An acidic surface poses a particular problem for a binder. Its carboxylates are well solvated, and covering them costs energy unless they find new charged or hydrogen-bonding partners, while the hydrocarbon side chains between them prefer nonpolar company. The carrier domain of the non-reducing polyketide synthase terA, from Aspergillus terreus, presented such a mixture to an antibody Fv. All structures and binding outcomes described here were computed, not measured.

Target sequence: VSSSEAMDGFLAIVCEEVGVDLEELLEVQNFAGAGVDSLMSLTITGRAREDLDMDIPSSFFVDYPTVDQARLAIASLM

Starting design: VH: QVQLVESGGGVVRPGRSLRLSCAASGFTFSYYNMNWVRQAPGKGLEWVAYIRFALSKTYYRDSVKGRFTISRDDSKNTLYLQMNSLRTEDTAVYYCARLMIYGSGVSYKSPPKVVWGLGTTVTVSS VL: DIVMTQSPLSLSVTPGEPASISCRSSQSLQNSRGNDLLDWYLQKPGHSPQLLIYLASYRASGVPDRFSGSGSGTEYTLKISRVEAEDVGVYYCMQSLQLPITFGQGTKLEIK

HC and LC mark the antibody's heavy and light chains, and numbering runs sequentially along each chain.

## Trial 1: HC M100G and Y108K

Both edits fell in CDR-H3. HC M100 lay against target V20 and D21, whereas HC Y108 had no lasting contact. Predicted affinity increased, and the variant became the working design.

Neither new residue engaged the target, and the hydrogen bond from HC Y50 to target E16 disappeared, so the contacts did not explain the gain. Lysine may have added long-range attraction to the acidic surface, but neither edit was tested alone.

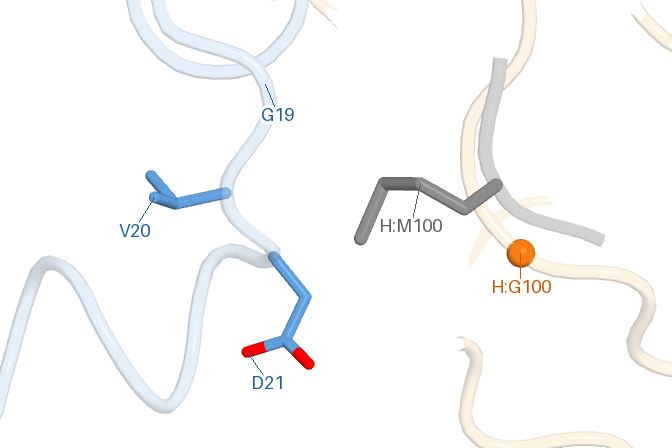
HC M100G beside target G19, V20 and D21, with the old side chain gray, the new residue orange and target residues blue. Here and below, any dashes link polar atoms that lie close in one sampled model; only those that persist from model to model count as bonds in the text.

## Trial 2: HC S30R and P111Y

Neither HC S30 in CDR-H1 nor HC P111 in CDR-H3 touched the target consistently. With arginine and tyrosine in their places, predicted affinity was about the same, and the working design stood.

The new side chains also found no steady partner. Nearby, HC S110 gained a hydrogen bond to the backbone of target G19 while HC K113 lost its salt bridge to target E23, changes that may have cancelled.

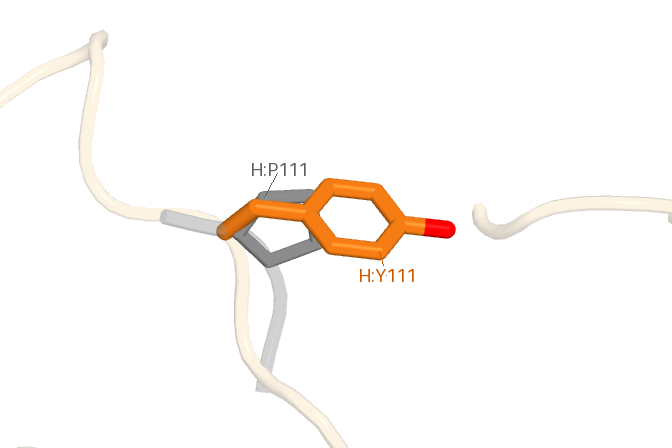
HC P111Y, with no target residue near enough to be drawn.

## Trial 3: HC S30R, G100M, P111Y and P112A

The previous pair was tried again, together with a return to methionine at HC 100 and alanine at HC 112. None of the outgoing residues held the target. This variant was predicted to bind better, and all four edits were carried forward.

HC M100 settled against target G19 and V20. HC S104 gained a hydrogen bond to target E17, and the backbones of HC V106 and S107 paired with those of target V18 and G19. Comparison with trial 2 pointed to HC G100M, P112A or both, perhaps through a reshaping of CDR-H3.

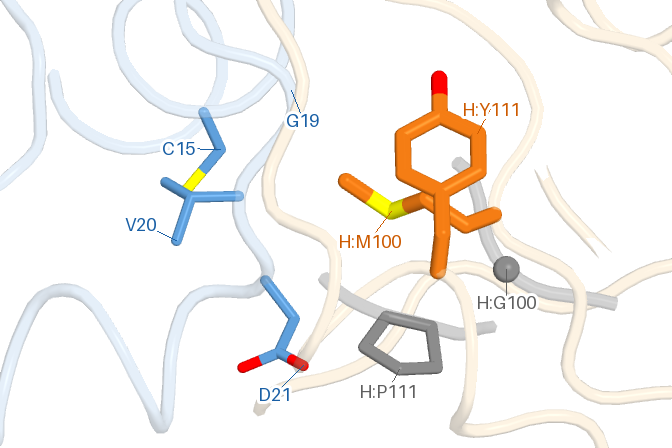
HC G100M and P111Y with target C15, G19, V20 and D21.

## Trial 4: HC Y31L and F53S

Two aromatic rings were replaced. HC Y31 in CDR-H1 covered target L22, E23 and L26, and HC F53 in CDR-H2 rested on target A12 and L22. Predicted affinity was far lower, and the edits were dropped.

The complex could not be modelled reliably, leaving no new contacts to inspect. The rings probably formed a hydrophobic cover around target L22 that the smaller residues could not reproduce, though their separate shares remained unknown.

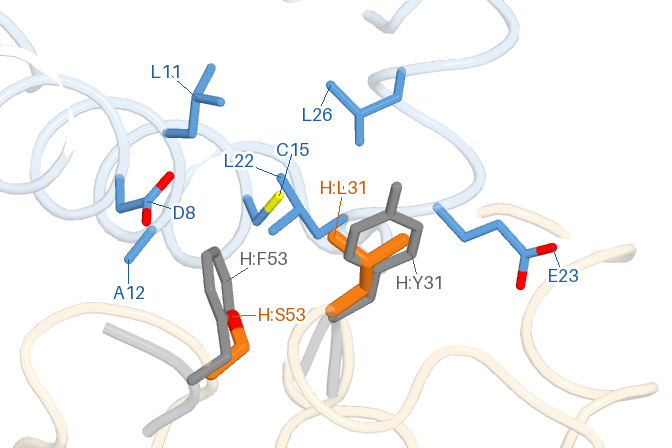
HC Y31L and F53S with target residues including A12, L22, E23 and L26.

## Trial 5: HC Y50R, F53L, G105W and K113N

HC Y50 had no steady partner, and HC F53 touched target A12 and L22. HC G105 shared a backbone hydrogen bond with target E17, while HC K113 formed salt bridges to target D21 and E23. The combination was predicted to be very harmful and was discarded.

No trustworthy binding arrangement emerged. Plausible causes included the loss of the lysine's charge, the removal of a ring, and crowding by tryptophan where the backbones met.

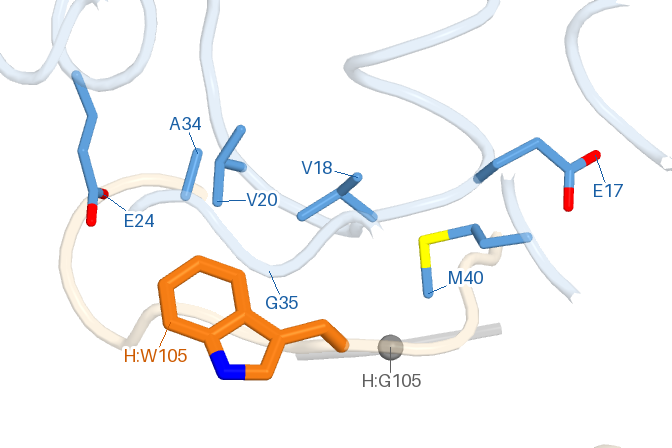
HC G105W with target residues including E17, V18, V20 and M40.

## Trial 6: HC A54G, S56G, L99P and M100E

HC A54 sat against target D8 and HC M100 against target G19 and V20; HC S56 and L99 made no regular contact. The variant was predicted to bind far worse, so the working design stayed.

Its placement on the target was uncertain. Glutamate could have been repelled by the surrounding acids, and a proline and two glycines could have disturbed the shapes of CDR-H3 and CDR-H2.

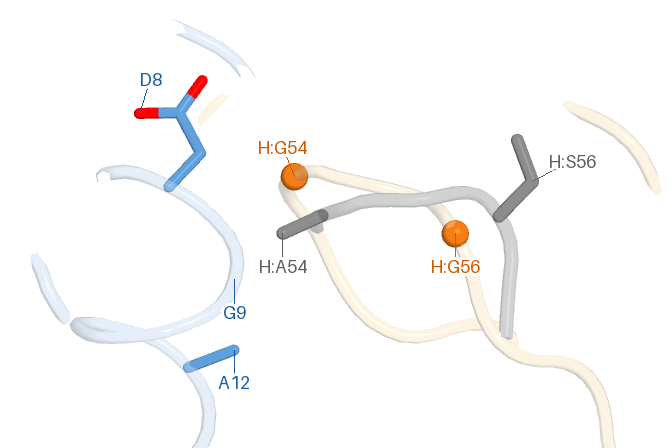
HC A54G and S56G near target D8, G9 and A12, with the variant superimposed on the earlier design's pose.

## Trial 7: HC R52M, L55N, Y102N and G105L

HC R52 touched target A12 and formed a salt bridge with target E16, although it lay near the like-charged target R47. HC L55 met target E5, HC Y102 grazed target E16, and HC G105 bonded to the backbone of target E17. Predicted affinity decreased sharply, and nothing was kept.

The model gave no dependable contacts. Removing arginine may have cost more at target E16 than it relieved at target R47, and leucine, like tryptophan earlier, may have been too bulky for HC 105.

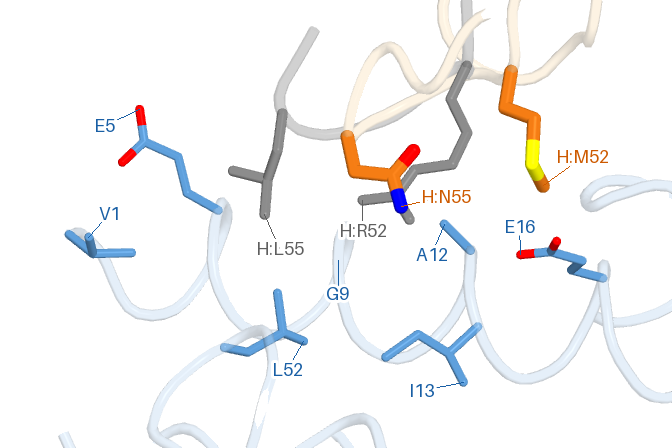
HC R52M and L55N with target residues including E5, G9, A12 and E16.

## Trial 8: HC L55F, Y102K, G103N and K113H

HC L55 leaned on target E5, HC Y102 and G103 brushed target E16, and HC K113 paired with target D21 and E23. The four edits gave much lower predicted affinity and were set aside.

Yet every new residue found a partner. HC F55 reached target V1, E5, G9 and L52, HC K102 formed a salt bridge with target E17, and HC N103 bonded to the backbone of target G19. However, HC H113 offered a hydrogen bond to target D21 in place of the salt bridges, and HC S104 and V106 lost their bonds to target E17 and V18. These losses probably outweighed the additions.

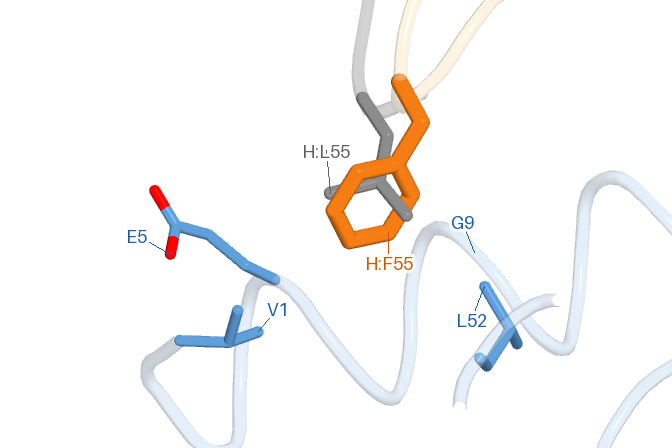
HC L55F with target V1, E5, G9 and L52.

## Trial 9: HC Y50R and K109Y

HC Y50 in CDR-H2 made no stable contact, and HC K109 in CDR-H3 lay along target E24. The pair of edits was predicted to be harmful and was not retained.

HC R50 remained without a target partner, while HC Y109 touched target V28. HC R30 gained a salt bridge to target D8, but HC V106 and S107 lost their backbone bonds to target V18 and G19, suggesting that CDR-H3 fitted less closely.

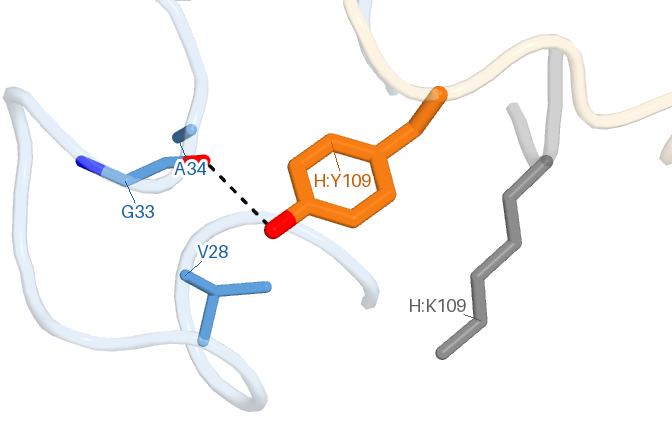
HC K109Y near target V28, G33 and A34, with the old binder superimposed on the new pose.

## Trial 10: HC F53E and V106L

HC F53 contacted target A12 and L22, and HC V106 held target V18 through its backbone. Predicted affinity decreased greatly, leaving the working design unchanged.

No reliable complex was obtained. Glutamate was a likely mismatch for a nonpolar patch ringed by acids. Serine, leucine and glutamate at HC 53 had each accompanied a large predicted loss, though always alongside other edits.

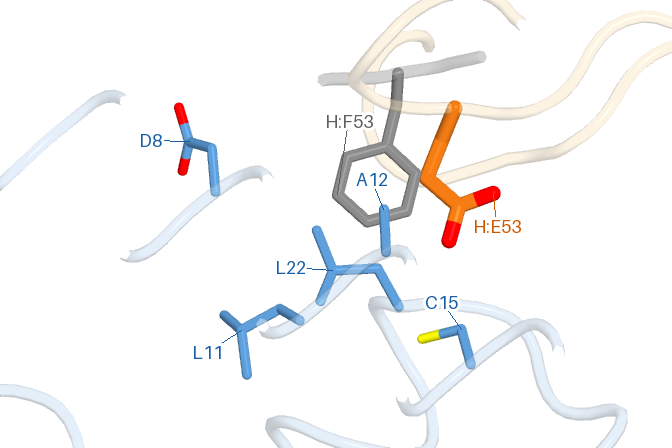
HC F53E with target D8, L11, A12, C15 and L22.

## Trial 11: HC Y32H and LC R33I

HC Y32 rested on target D21 and hydrogen-bonded to target E23, while LC R33 in CDR-L1 only skimmed target M40. The variant was predicted to bind much worse and was rejected.

HC H32 still touched target D21 but lacked the bond to target E23, and LC I33 had no steady contact. A new salt bridge from HC R30 to target D8 did not compensate. Histidine's shorter reach and the loss of a positive charge could both have contributed.

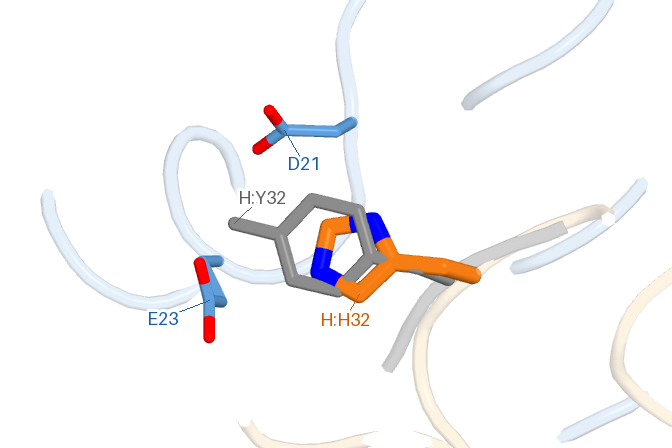
HC Y32H with target D21 and E23.

## Trial 12: HC S110K and LC R33I

The same LC edit, near target M40, was paired with a change to HC S110, which hydrogen-bonded to both the backbone and the side chain of target D21. Predicted affinity was lower, and neither edit was adopted.

Neither replacement held the target, and HC S107 lost its backbone bond to target G19. Lysine's charge seemed a poor substitute for a well-placed serine, although the LC edit may have shared the cost.

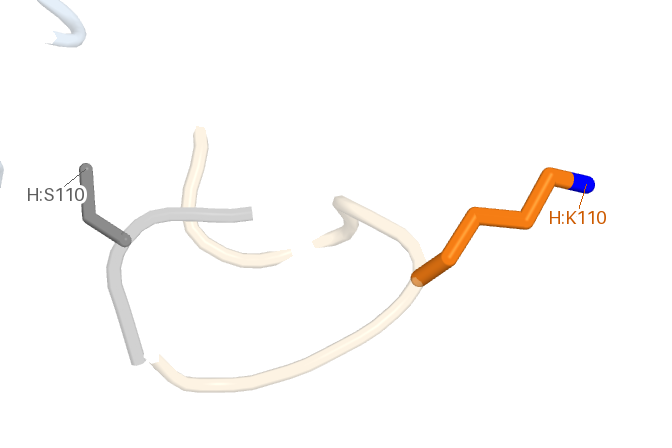
HC S110K, with the old binder superimposed on the new pose and no target residue near enough to be drawn.

## Trial 13: HC A54P and V106T

HC A54 touched target D8, and the backbone of HC V106 bonded to that of target V18. These edits were predicted to be strongly harmful, and the working design remained.

HC T106 preserved the backbone bond, while HC P54 met target G9 and L52 instead. Despite gains that included a hydrogen bond from HC N33 to target E16, HC Y31 lost contact with target E23 and L26, and HC R52 with target A12. Proline may have altered CDR-H2 enough to tilt the antibody.

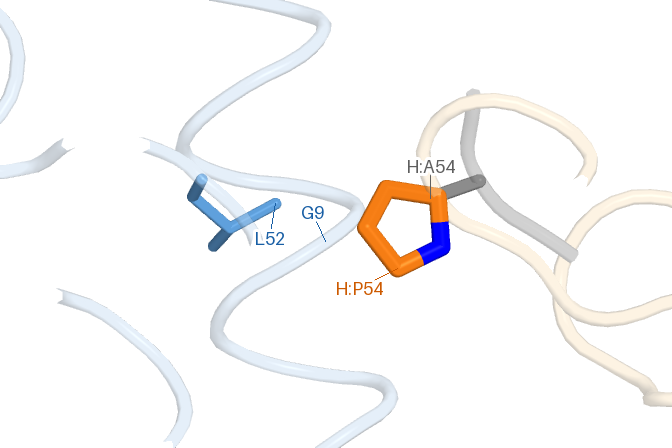
HC A54P near target G9 and L52, with the old binder superimposed on the new pose.

## Trial 14: HC V106P and V114A

Proline replaced HC V106, the backbone partner of target V18, and alanine replaced HC V114, which had no lasting contact. Predicted affinity was higher, and both edits entered the working design.

HC P106 lay against target G35. Its bond to target V18 was gone, as were those from HC S104 to the target E17 side chain and from HC S107 to target G19. In exchange, HC Y31 and G103 gained backbone bonds to target L22 and E16, and HC Y32 pressed against target E23. Proline may have stabilized a well-fitting turn, though the alanine's contribution could not be separated.

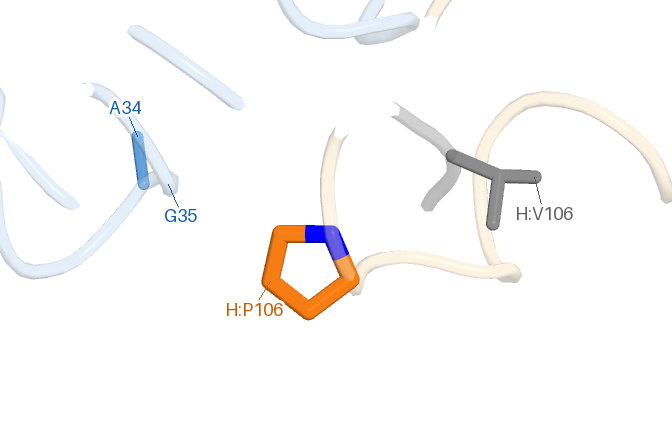
HC V106P near target A34 and G35, with the old binder superimposed on the new pose.

## Trial 15: HC S104W and S110R

HC S104 made backbone bonds to target E17 and V18. HC S110 nestled against target V20 and D21 and hydrogen-bonded to target D21 and E24. With both serines enlarged, predicted affinity was far lower, and the edits were dropped.

HC W104 merely grazed target G19 and V20, and HC R110 found no steady partner. HC Y31 lost its backbone bond to target L22, and new contacts from HC R30 and LC R33 did not make up the difference. The bulky side chains probably kept the loop from lying close.

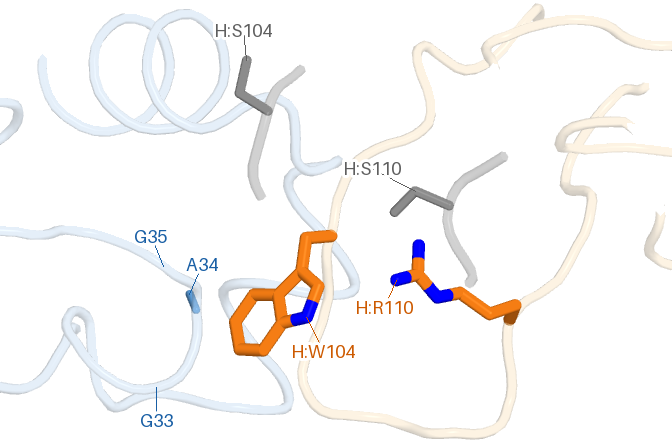
HC S104W and S110R near target G33, A34 and G35, with the old binder superimposed on the new pose.

## The resulting design

The best design came from trial 14 and was predicted to bind far better than the start. It carried HC S30R, V106P, Y108K, P111Y, P112A and V114A, with the LC unchanged.

Final design: VH: QVQLVESGGGVVRPGRSLRLSCAASGFTFRYYNMNWVRQAPGKGLEWVAYIRFALSKTYYRDSVKGRFTISRDDSKNTLYLQMNSLRTEDTAVYYCARLMIYGSGPSKKSYAKAVWGLGTTVTVSS VL: DIVMTQSPLSLSVTPGEPASISCRSSQSLQNSRGNDLLDWYLQKPGHSPQLLIYLASYRASGVPDRFSGSGSGTEYTLKISRVEAEDVGVYYCMQSLQLPITFGQGTKLEIK

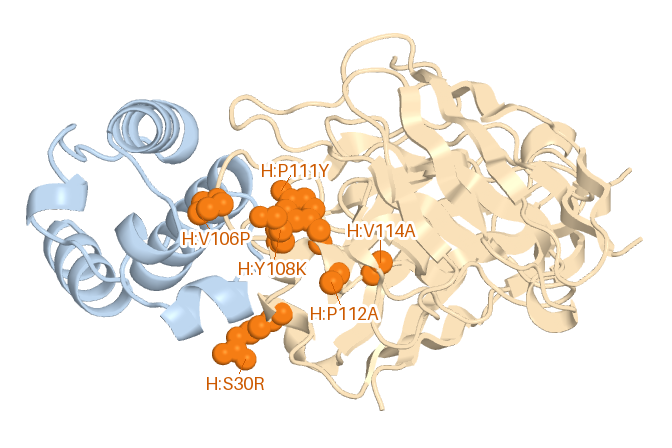
The whole final complex, with the target pale blue, the binder pale orange and side chains that differ from the start as orange spheres.

The predictions favored aromatic rings at HC 31 and 53 over the nonpolar patch around target L22. They also favored specific partners for the acids: arginine at HC 52 for target E16, tyrosine at HC 32 for target E23, lysine at HC 113 for target D21 and E23, and serine at HC 110 for target D21 and E24. In CDR-H3, the preferred design kept small residues at HC 103 to 105, pairing backbone to backbone with target E16 to V18, followed by proline against target G35.

Because edits always came in groups, these preferences remained inferences. The predictions argued against bulk at the close-fitting glycines and serines, acidic residues at HC 53 or 100, and glycine or proline at HC 54. Even on this acidic target, they did not favor extra positive charge at the expense of a small residue already making hydrogen bonds.